# Mutations in a minibinder against a Methanosarcina cell surface protein

The binder covered an exposed strand of its target, a Methanosarcina cell surface protein, together with the loop leading into that strand. The target sequence may represent only one domain, and the binder was 81 residues long.

Target sequence: MIEGYFGIDLSNKSLVITPRLGTDNGSISLYEPISDTQLSYNYTFDDNTIIFDYETNYPGELRFNFPVPEDKQAYIDSGIPLQSIYYEDETGKYLTFSSESKKSIYKIIYY

Starting binder: QFILKNFEIEKIKVQDRGKITEYYGTDDLPKLYLKILENAKDDIENLLKKGAKKIIFNFSYYGEDGEFYRGSIDITAKPKQ

In silico complex, binder last:
């Protein structure tokens, strides 16, 4: 449930984060002692908008993979140049992007 | 020259500043859009291999007028023979 719901996956060459909170609000603080990885994030949903903020000591690339509701489309409203990929497959609809920042705030818009 | 390992690009549809342009290959693709696709090449290949039916790249930039613009690139591809 926690890795499925909060979507934290340390088994890849990137730290993969797939928040499956939907319309819920939530936060998590995680410490993985073998890799000495610390990650915390807040997820706030209001009015078809997700405010997602995080902080980590992970030294590599982060990959974010936001599930998109079946009746919606999505984009990221960052206020700075950013590239993201929207895709659909047999498992669902997703908005994905990468960052090397250890701390940031993202706004995901469903429409 | 943008070339995938297991897939052939059939069409690239770009929406930028309210203009929609279709390309039927990468030879005439403007440098900005080509760079976006090259940076995402492995992601495109992996998504197509996993059966992705729809892939849209969302991008943003500051124009020469200093204004912030958003655009998208929709690709259509098929498996190579």
């Amino acid at each position: 449930m926690i890795e499925g719901y909060f979507g934290i996956d340390l088994s890849n060459k990137s730290l993969v984060i797939t928040p499956r909170l939907g319309t819920d609000n939530g936060s998590i603080s995680l410490y993985e002692p073998i890799s000495d990885t610390q990650l915390s994030y807040n997820y706030t949903f209001d009015d078809n908008t997700i405010i997602f903020d995080y902080e980590t000591n992970y030294p590599g690339e982060l990959r974010f993979n936001f599930p998109v509701p079946e009746d919606k489309q999505a984009y990221i409203d960052s206020g700075i140049p950013l590239q993201s990929i929207y895709y659909e497959d047999e498992t669902g609809k997703y908005l994905t992007f990468s960052s090397e920042s250890k701390k940031s705030i993202y706004k995901i818009i469903y429409y | 020259q943008f070339i995938l390992k297991n897939f052939e690009i059939e069409k690239i549809k770009v929406q930028d500043r309210g203009k929609i342009t279709e390309y039927y290959g990468t030879d005439d693709l403007p440098k900005l859009y080509l760079k976006i696709l090259e940076n995402a090449k492995d992601d495109i290949e992996n998504l197509l291999k996993k059966g992705a039916k729809k892939i849209i790249f969302n991008f943003s930039y500051y124009g020469e007028d200093g204004e912030f613009y958003r655009g998208s690139i929709d690709i259509t591809a098929k498996p190579k023979q």

All structures and effects on binding were computed, and none was measured.

Initially, the binder's third strand paired with target residues Leu82 to Glu88. Its first helix lay against target Gln83, Ile85 and Tyr87, and its Tyr62 and Phe68 met the target loop around Pro81. Binder Asp43 and Arg70 formed salt bridges with target Arg63 and Asp77, respectively. All mutations were in the binder, and each variant was compared with its parent, the best design up to that point.

## 1. Ala40Ser

Ala40Ser raised the predicted affinity. In the first helix, alanine had only grazed target Gln83 and Ile85, whereas the serine hydroxyl hydrogen-bonded to Gln83. This bond plausibly outweighed the loss of backbone pairing between binder Ser60 and target Leu82. The variant became the parent.

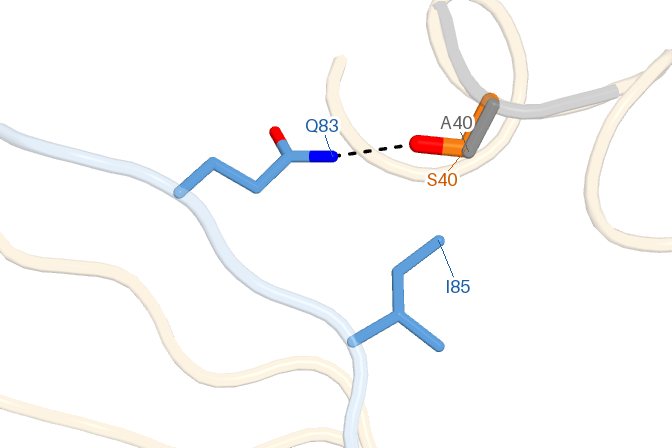
Ala40Ser beside target Gln83 and Ile85, with the old side chain gray, the new one orange and target residues blue. In every panel, a dashed line is a polar contact in that particular model; a bond that most other predictions lack is treated as absent in the text.

## 2. Ile36Met, Ser40Ala and Gln81Asn

With Ile36Met, Ser40Ala and Gln81Asn, the modelled interaction grew stronger. Restoring alanine removed the new hydrogen bond, Met36 only brushed target Gln83, and binder loop position 81 had no lasting contact before or after. Elsewhere, binder Leu47, Ala52 and Phe57 settled against target Ile85, Tyr87 and Gln83, respectively, while Asp43 left Ile85. Better packing may explain the gain, and all three mutations were carried forward.

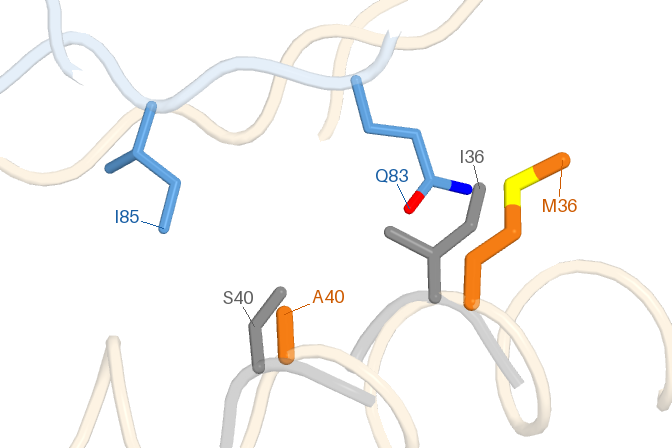
Ser40Ala and Ile36Met near target Gln83 and Ile85.

## 3. Leu47Ala and Ala52Ser

The variant carrying Leu47Ala and Ala52Ser was inferior by the score. From the helix, Leu47 had covered target Ile85 and Tyr87, but alanine reached only Tyr87. In the following binder loop, Ser52 lost alanine's close fit against that ring. Thinner hydrophobic cover probably outweighed the contacts gained elsewhere.

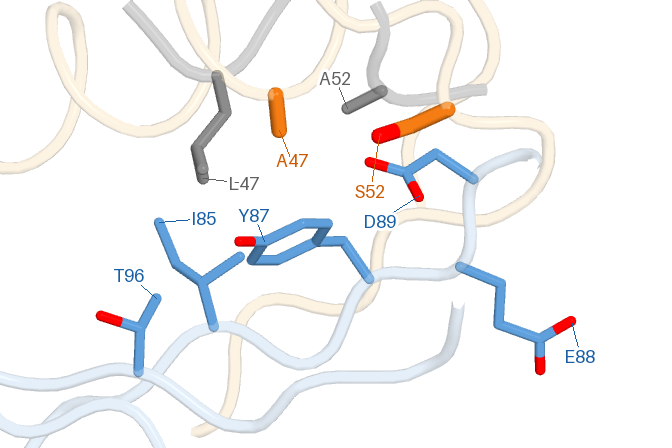
Ala52Ser and Leu47Ala with target Ile85, Tyr87, Glu88 and Asp89.

## 4. Ile56Met and Ser60Thr

Ile56Met with Ser60Thr lowered the predicted affinity sharply. Both lay in the pairing strand, where Met56 retained isoleucine's contacts with target Tyr86 and Thr60 added backbone pairing with target Leu82. Binder Ala52 came away from target Tyr87, but the contacts did little to explain so large a fall.

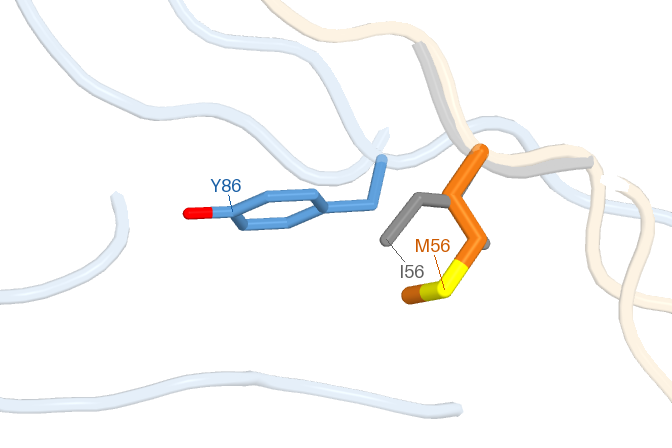
Ile56Met beside target Tyr86.

## 5. Phe57His and Arg70Gln

Together, Phe57His and Arg70Gln were expected to hurt binding. Histidine rested against target Gln83 as phenylalanine had, though with a more polar ring. In the fourth strand, neutral Gln70 lost the salt bridge to target Asp77 and only skimmed target Ile76. Either change could have been responsible.

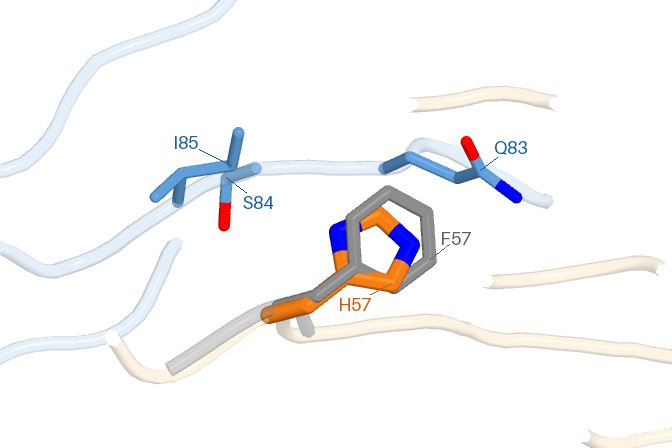
Phe57His with target Gln83, Ser84 and Ile85.

## 6. Ile44Val, Lys54Leu and Phe57Leu

Ile44Val, Lys54Leu and Phe57Leu gave a design much less likely to bind, by the model. The binder moved, bringing Leu54 to target Ser27, Leu57 to target Ser29 and Leu30, and helix residue Val44 near target Phe6. Lys54 had lain against target Tyr86 and Glu88, so losing its positive charge beside the glutamate may have loosened the original placement.

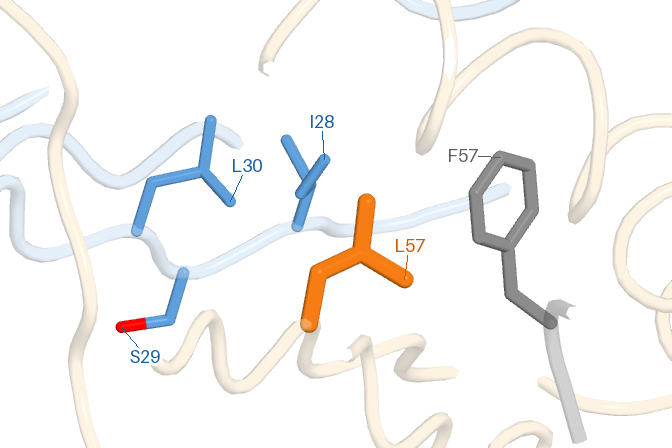
Phe57Leu near target Ile28, Ser29 and Leu30, with the old binder laid onto the new pose.

## 7. Ile55Arg

Ile55Arg made the modelled interaction far weaker, despite a new salt bridge from binder Lys50 to target Asp89. Ile55, in the pairing strand, had made only light contact with target Ile85, Tyr86 and Tyr87, and arginine lost touch with Ile85. A long, charged side chain probably fitted poorly in these largely nonpolar surroundings.

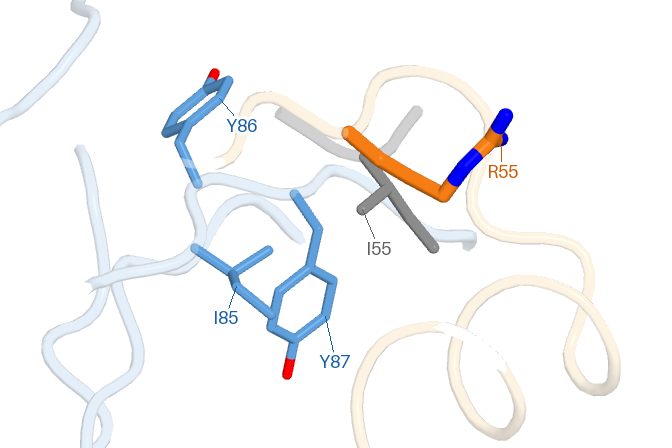
Ile55Arg opposite target Ile85, Tyr86 and Tyr87.

## 8. Ile55Lys and Asn58His

After Ile55Lys and Asn58His, predicted affinity fell steeply. His58 preserved backbone pairing with target Ser84 and added contact with target Tyr75. Lys55, like arginine, lost touch with target Ile85, and binder Ala52 left target Tyr87. The resemblance to the preceding variant suggested that charge at position 55 was the problem, although His58 was not tested separately.

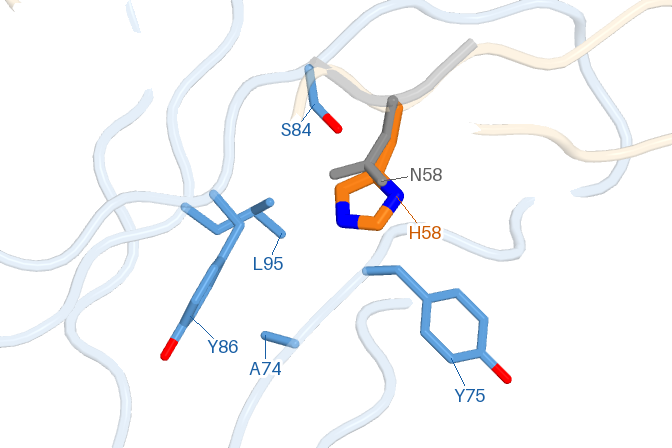
Asn58His with target Tyr75, Ser84 and Tyr86.

## 9. Phe57Leu and Phe68Leu

Phe57Leu combined with Phe68Leu was superior by the score, and this variant became the parent. Leu57 stayed against target Gln83, and Leu68, in the fourth strand, still covered target Gly79, Ile80 and Pro81. Binder Met36 now pressed against Gln83 and made a backbone hydrogen bond to it. The smaller hydrophobic side chains may have let the helix settle closer. Leu57 alone was therefore unlikely to explain the displacement in variant 6.

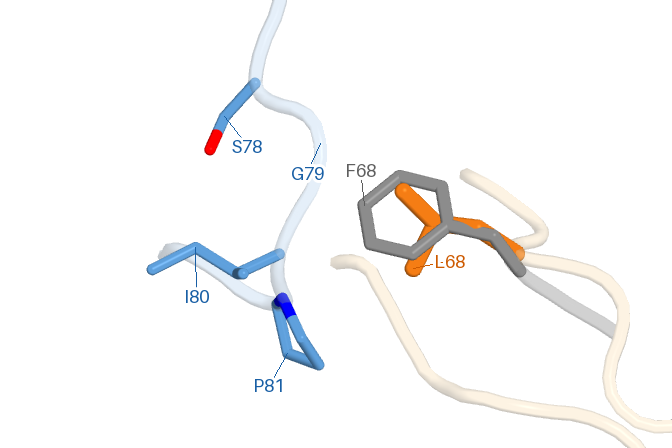
Phe68Leu against target Ser78, Gly79, Ile80 and Pro81.

## 10. Ile44Pro, Leu57Ile and Arg70Glu

Ile44Pro, Leu57Ile and Arg70Glu were expected to hurt binding severely. Ile57 maintained contact with target Gln83. Arg70 lay against target Tyr75 in this parent, and its replacement put a negative charge near target Asp77. Proline, which lacks a backbone amide hydrogen, may also have distorted the helix, consistent with binder Leu47 leaving target Ile85.

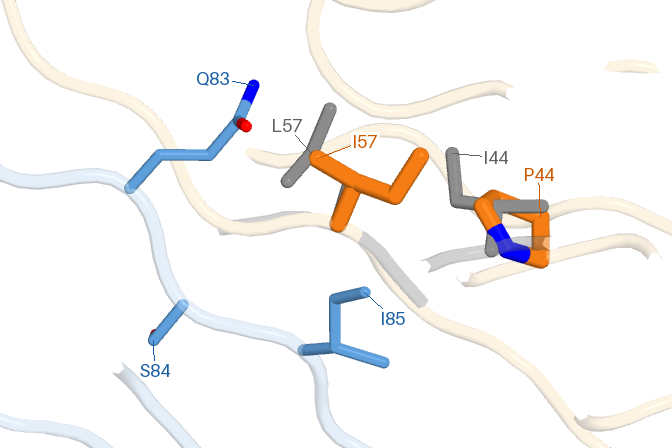
Leu57Ile and Ile44Pro near target Gln83, Ser84 and Ile85.

## 11. Met36Tyr and Lys53Arg

Met36Tyr and Lys53Arg greatly weakened the modelled interaction. Tyr36 reproduced methionine's contacts with target Gln83, and Arg53, at the start of the pairing strand, kept both the positive charge and the backbone bond to target Glu88. The contacts left this result unexplained.

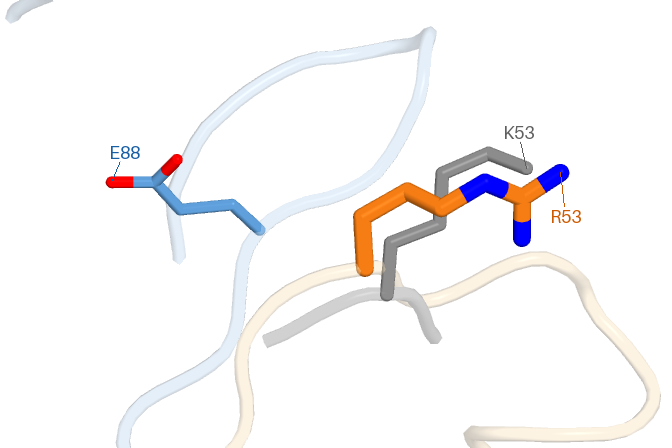
Lys53Arg beside target Glu88.

## 12. Ile55Trp

With Ile55Trp, the design was less likely to bind, by the model. Tryptophan met target Ile85 and Tyr87 more fully than isoleucine had, but binder Ala52, Ile56 and Leu57 lost their packing against target Tyr87, Tyr86 and Gln83, respectively. The bulky ring appeared to gain contact at its neighbors' expense.

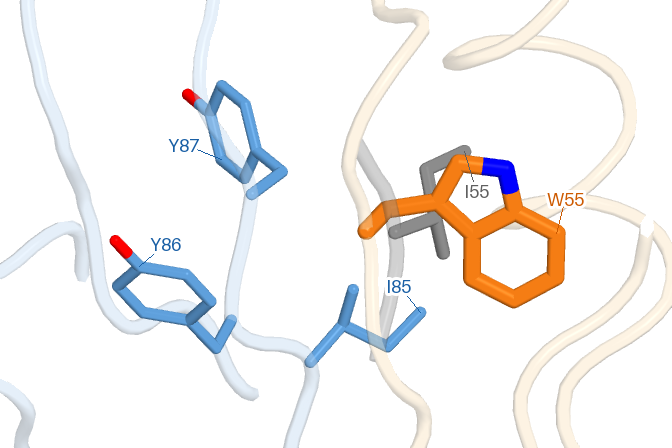
Ile55Trp opposite target Ile85, Tyr86 and Tyr87.

## 13. Ala40Ser and Arg70Tyr

Ala40Ser with Arg70Tyr left the predicted affinity about the same. Ser40 again hydrogen-bonded to target Gln83, while Tyr70 stayed against target Tyr75 and hydrogen-bonded to target Asp77. The extra polar bonds brought no net gain, perhaps because they replaced bonds to water, and the parent was retained.

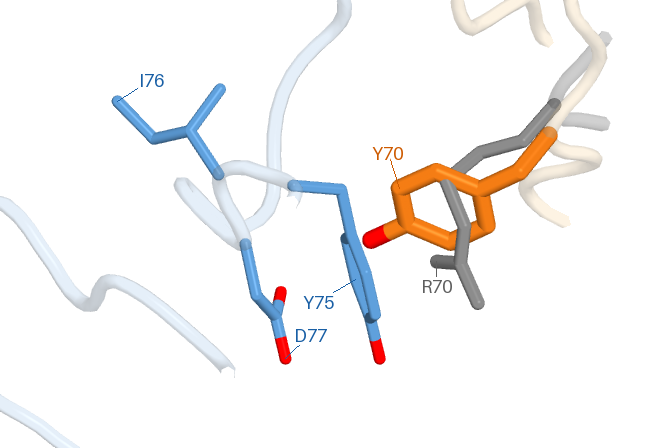
Arg70Tyr with target Tyr75, Ile76 and Asp77.

## 14. Asn39Asp and Ala40Phe

The pair Asn39Asp and Ala40Phe was inferior by the score. Asp39 lost asparagine's faint contact with target Gln83, whereas Phe40 leaned on both Gln83 and Ile85. Binder Met36 and Ala52 lost their contacts, suggesting that the large ring propped the helix away from the target.

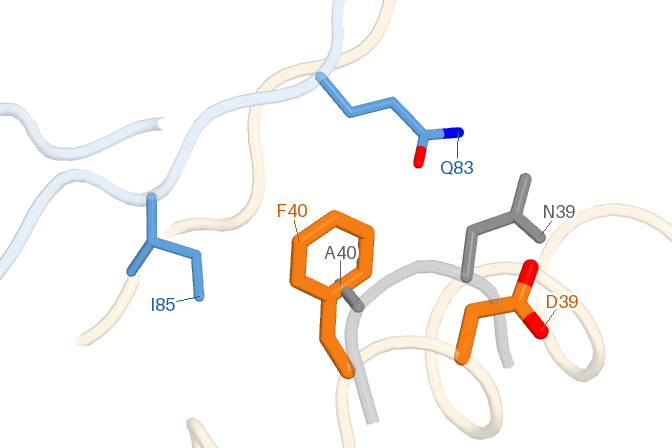
Ala40Phe and Asn39Asp near target Gln83 and Ile85.

## 15. Ala52Gln, Lys54Arg and Ser60Ala

For Ala52Gln, Lys54Arg and Ser60Ala, predicted affinity dropped markedly. Arg54 preserved lysine's contacts with target Glu88, but Gln52 gave up alanine's fit against target Tyr87. Ala60, lacking a hydroxyl, lost the hydrogen bond to the backbone of target Leu82. Weakening both ends of the paired segment was a plausible cause.

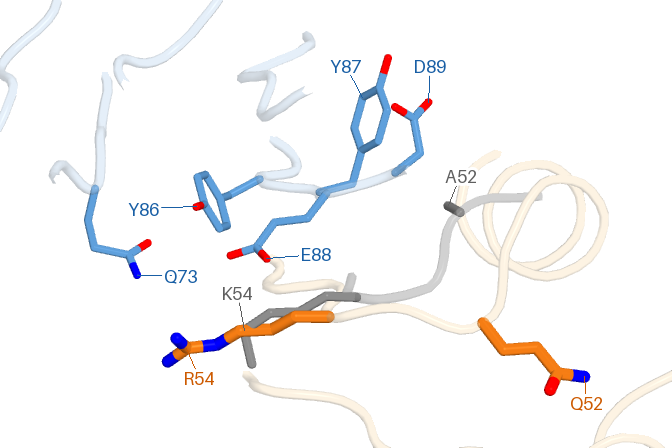
Lys54Arg and Ala52Gln with target Tyr86, Tyr87, Glu88 and Asp89.

## 16. Ile55Val and Ile56Met

Ile55Val and Ile56Met left the modelled interaction essentially unchanged, and the parent was kept. Valine, also nonpolar and β-branched, retained the light contacts with target Ile85 through Tyr87. Met56 still paired with and lay against target Tyr86. Its tolerance here pointed toward Thr60 as the liability in variant 4, though the backgrounds differed.

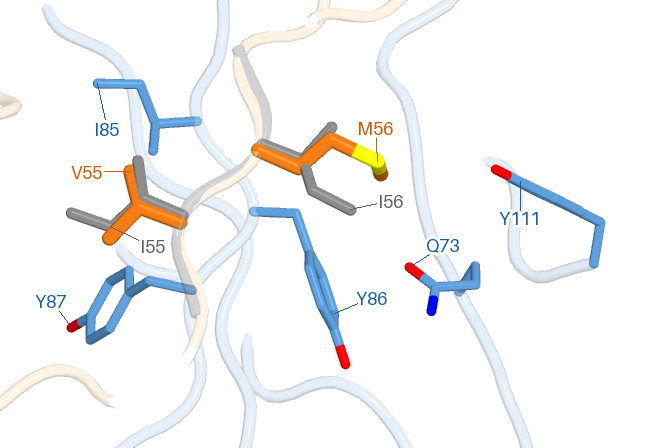
Ile56Met and Ile55Val with target Ile85, Tyr86 and Tyr87.

## 17. Lys53Leu and Ile55Leu

Lys53Leu with Ile55Leu was far inferior by the score. Leu53 kept the backbone bond to target Glu88, and Leu55 sat more firmly against target Ile85, so the contacts did not explain the decline. Lost charge near the acidic target residues, or lost strand-favoring β-branching at position 55, may have contributed.

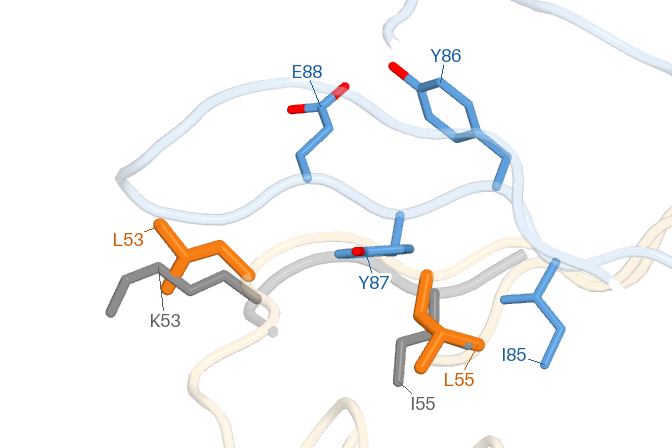
Ile55Leu and Lys53Leu with target Ile85, Tyr86, Tyr87 and Glu88.

## 18. Met36Asn, Lys53Leu and Tyr62His

Met36Asn, Lys53Leu and Tyr62His made binding much less likely, by the model, and the binder could not be placed reliably. In the parent, Met36 had engaged target Gln83 and Lys53 target Glu88, while Tyr62 had hydrogen-bonded to the backbone of target Gly79 and rested on Pro81. Altering these separate anchors together may have undermined the fit.

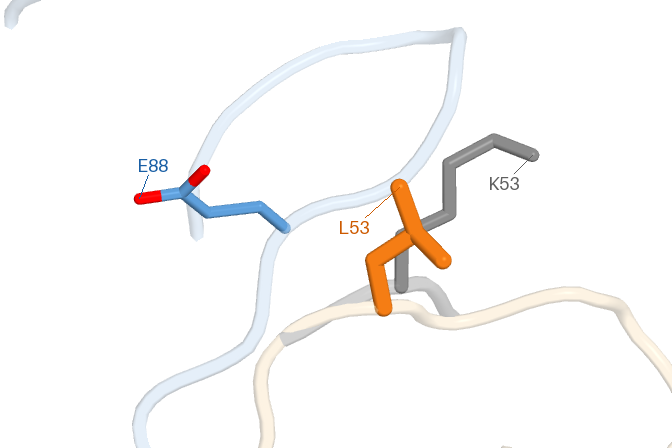
Lys53Leu beside target Glu88, with the variant laid onto the earlier design's pose.

## Final design and what the target favors

Variant 9 was the best overall, with a confidently modelled interface and a predicted affinity far above that of the start. It carried Ile36Met, Phe57Leu, Phe68Leu and Gln81Asn.

Final binder: QFILKNFEIEKIKVQDRGKITEYYGTDDLPKLYLKMLENAKDDIENLLKKGAKKIILNFSYYGEDGELYRGSIDITAKPKN

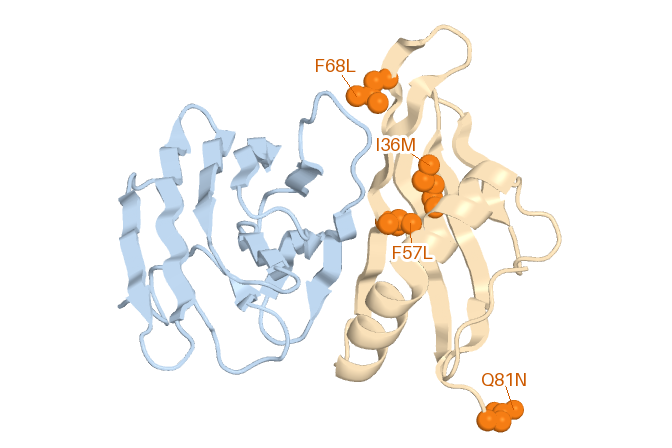
The final complex, with the target pale blue, the binder pale orange and side chains that differ from the start as orange spheres.

The predictions favored a binder strand paired through positions 53, 54, 56 and 58 with target Glu88, Tyr86 and Ser84. Its preferred side chains were lysine at 53 and 54, a β-branched hydrophobic residue at 55, isoleucine or methionine at 56, and serine at 60 to reach the backbone of target Leu82.

Around that strand, they favored modestly sized nonpolar residues: binder Met36 and Leu57 against target Gln83, Leu47 and Ala52 over the target's Ile85 and Tyr87 patch, and Leu68 with Tyr62 on the target's Gly79 to Pro81 loop. Binder Asp43 complemented target Arg63, and arginine or tyrosine at 70 suited target Tyr75 and Asp77.

The clearest things to avoid were positive charge and bulk at binder position 55. Evidence from combined mutations also argued against a large residue at 40, proline in the helix, polar replacements at 52, changes to Lys53 or Ser60, and an acid facing target Asp77. An added contact did not reliably raise predicted affinity, particularly when neighboring residues lost theirs.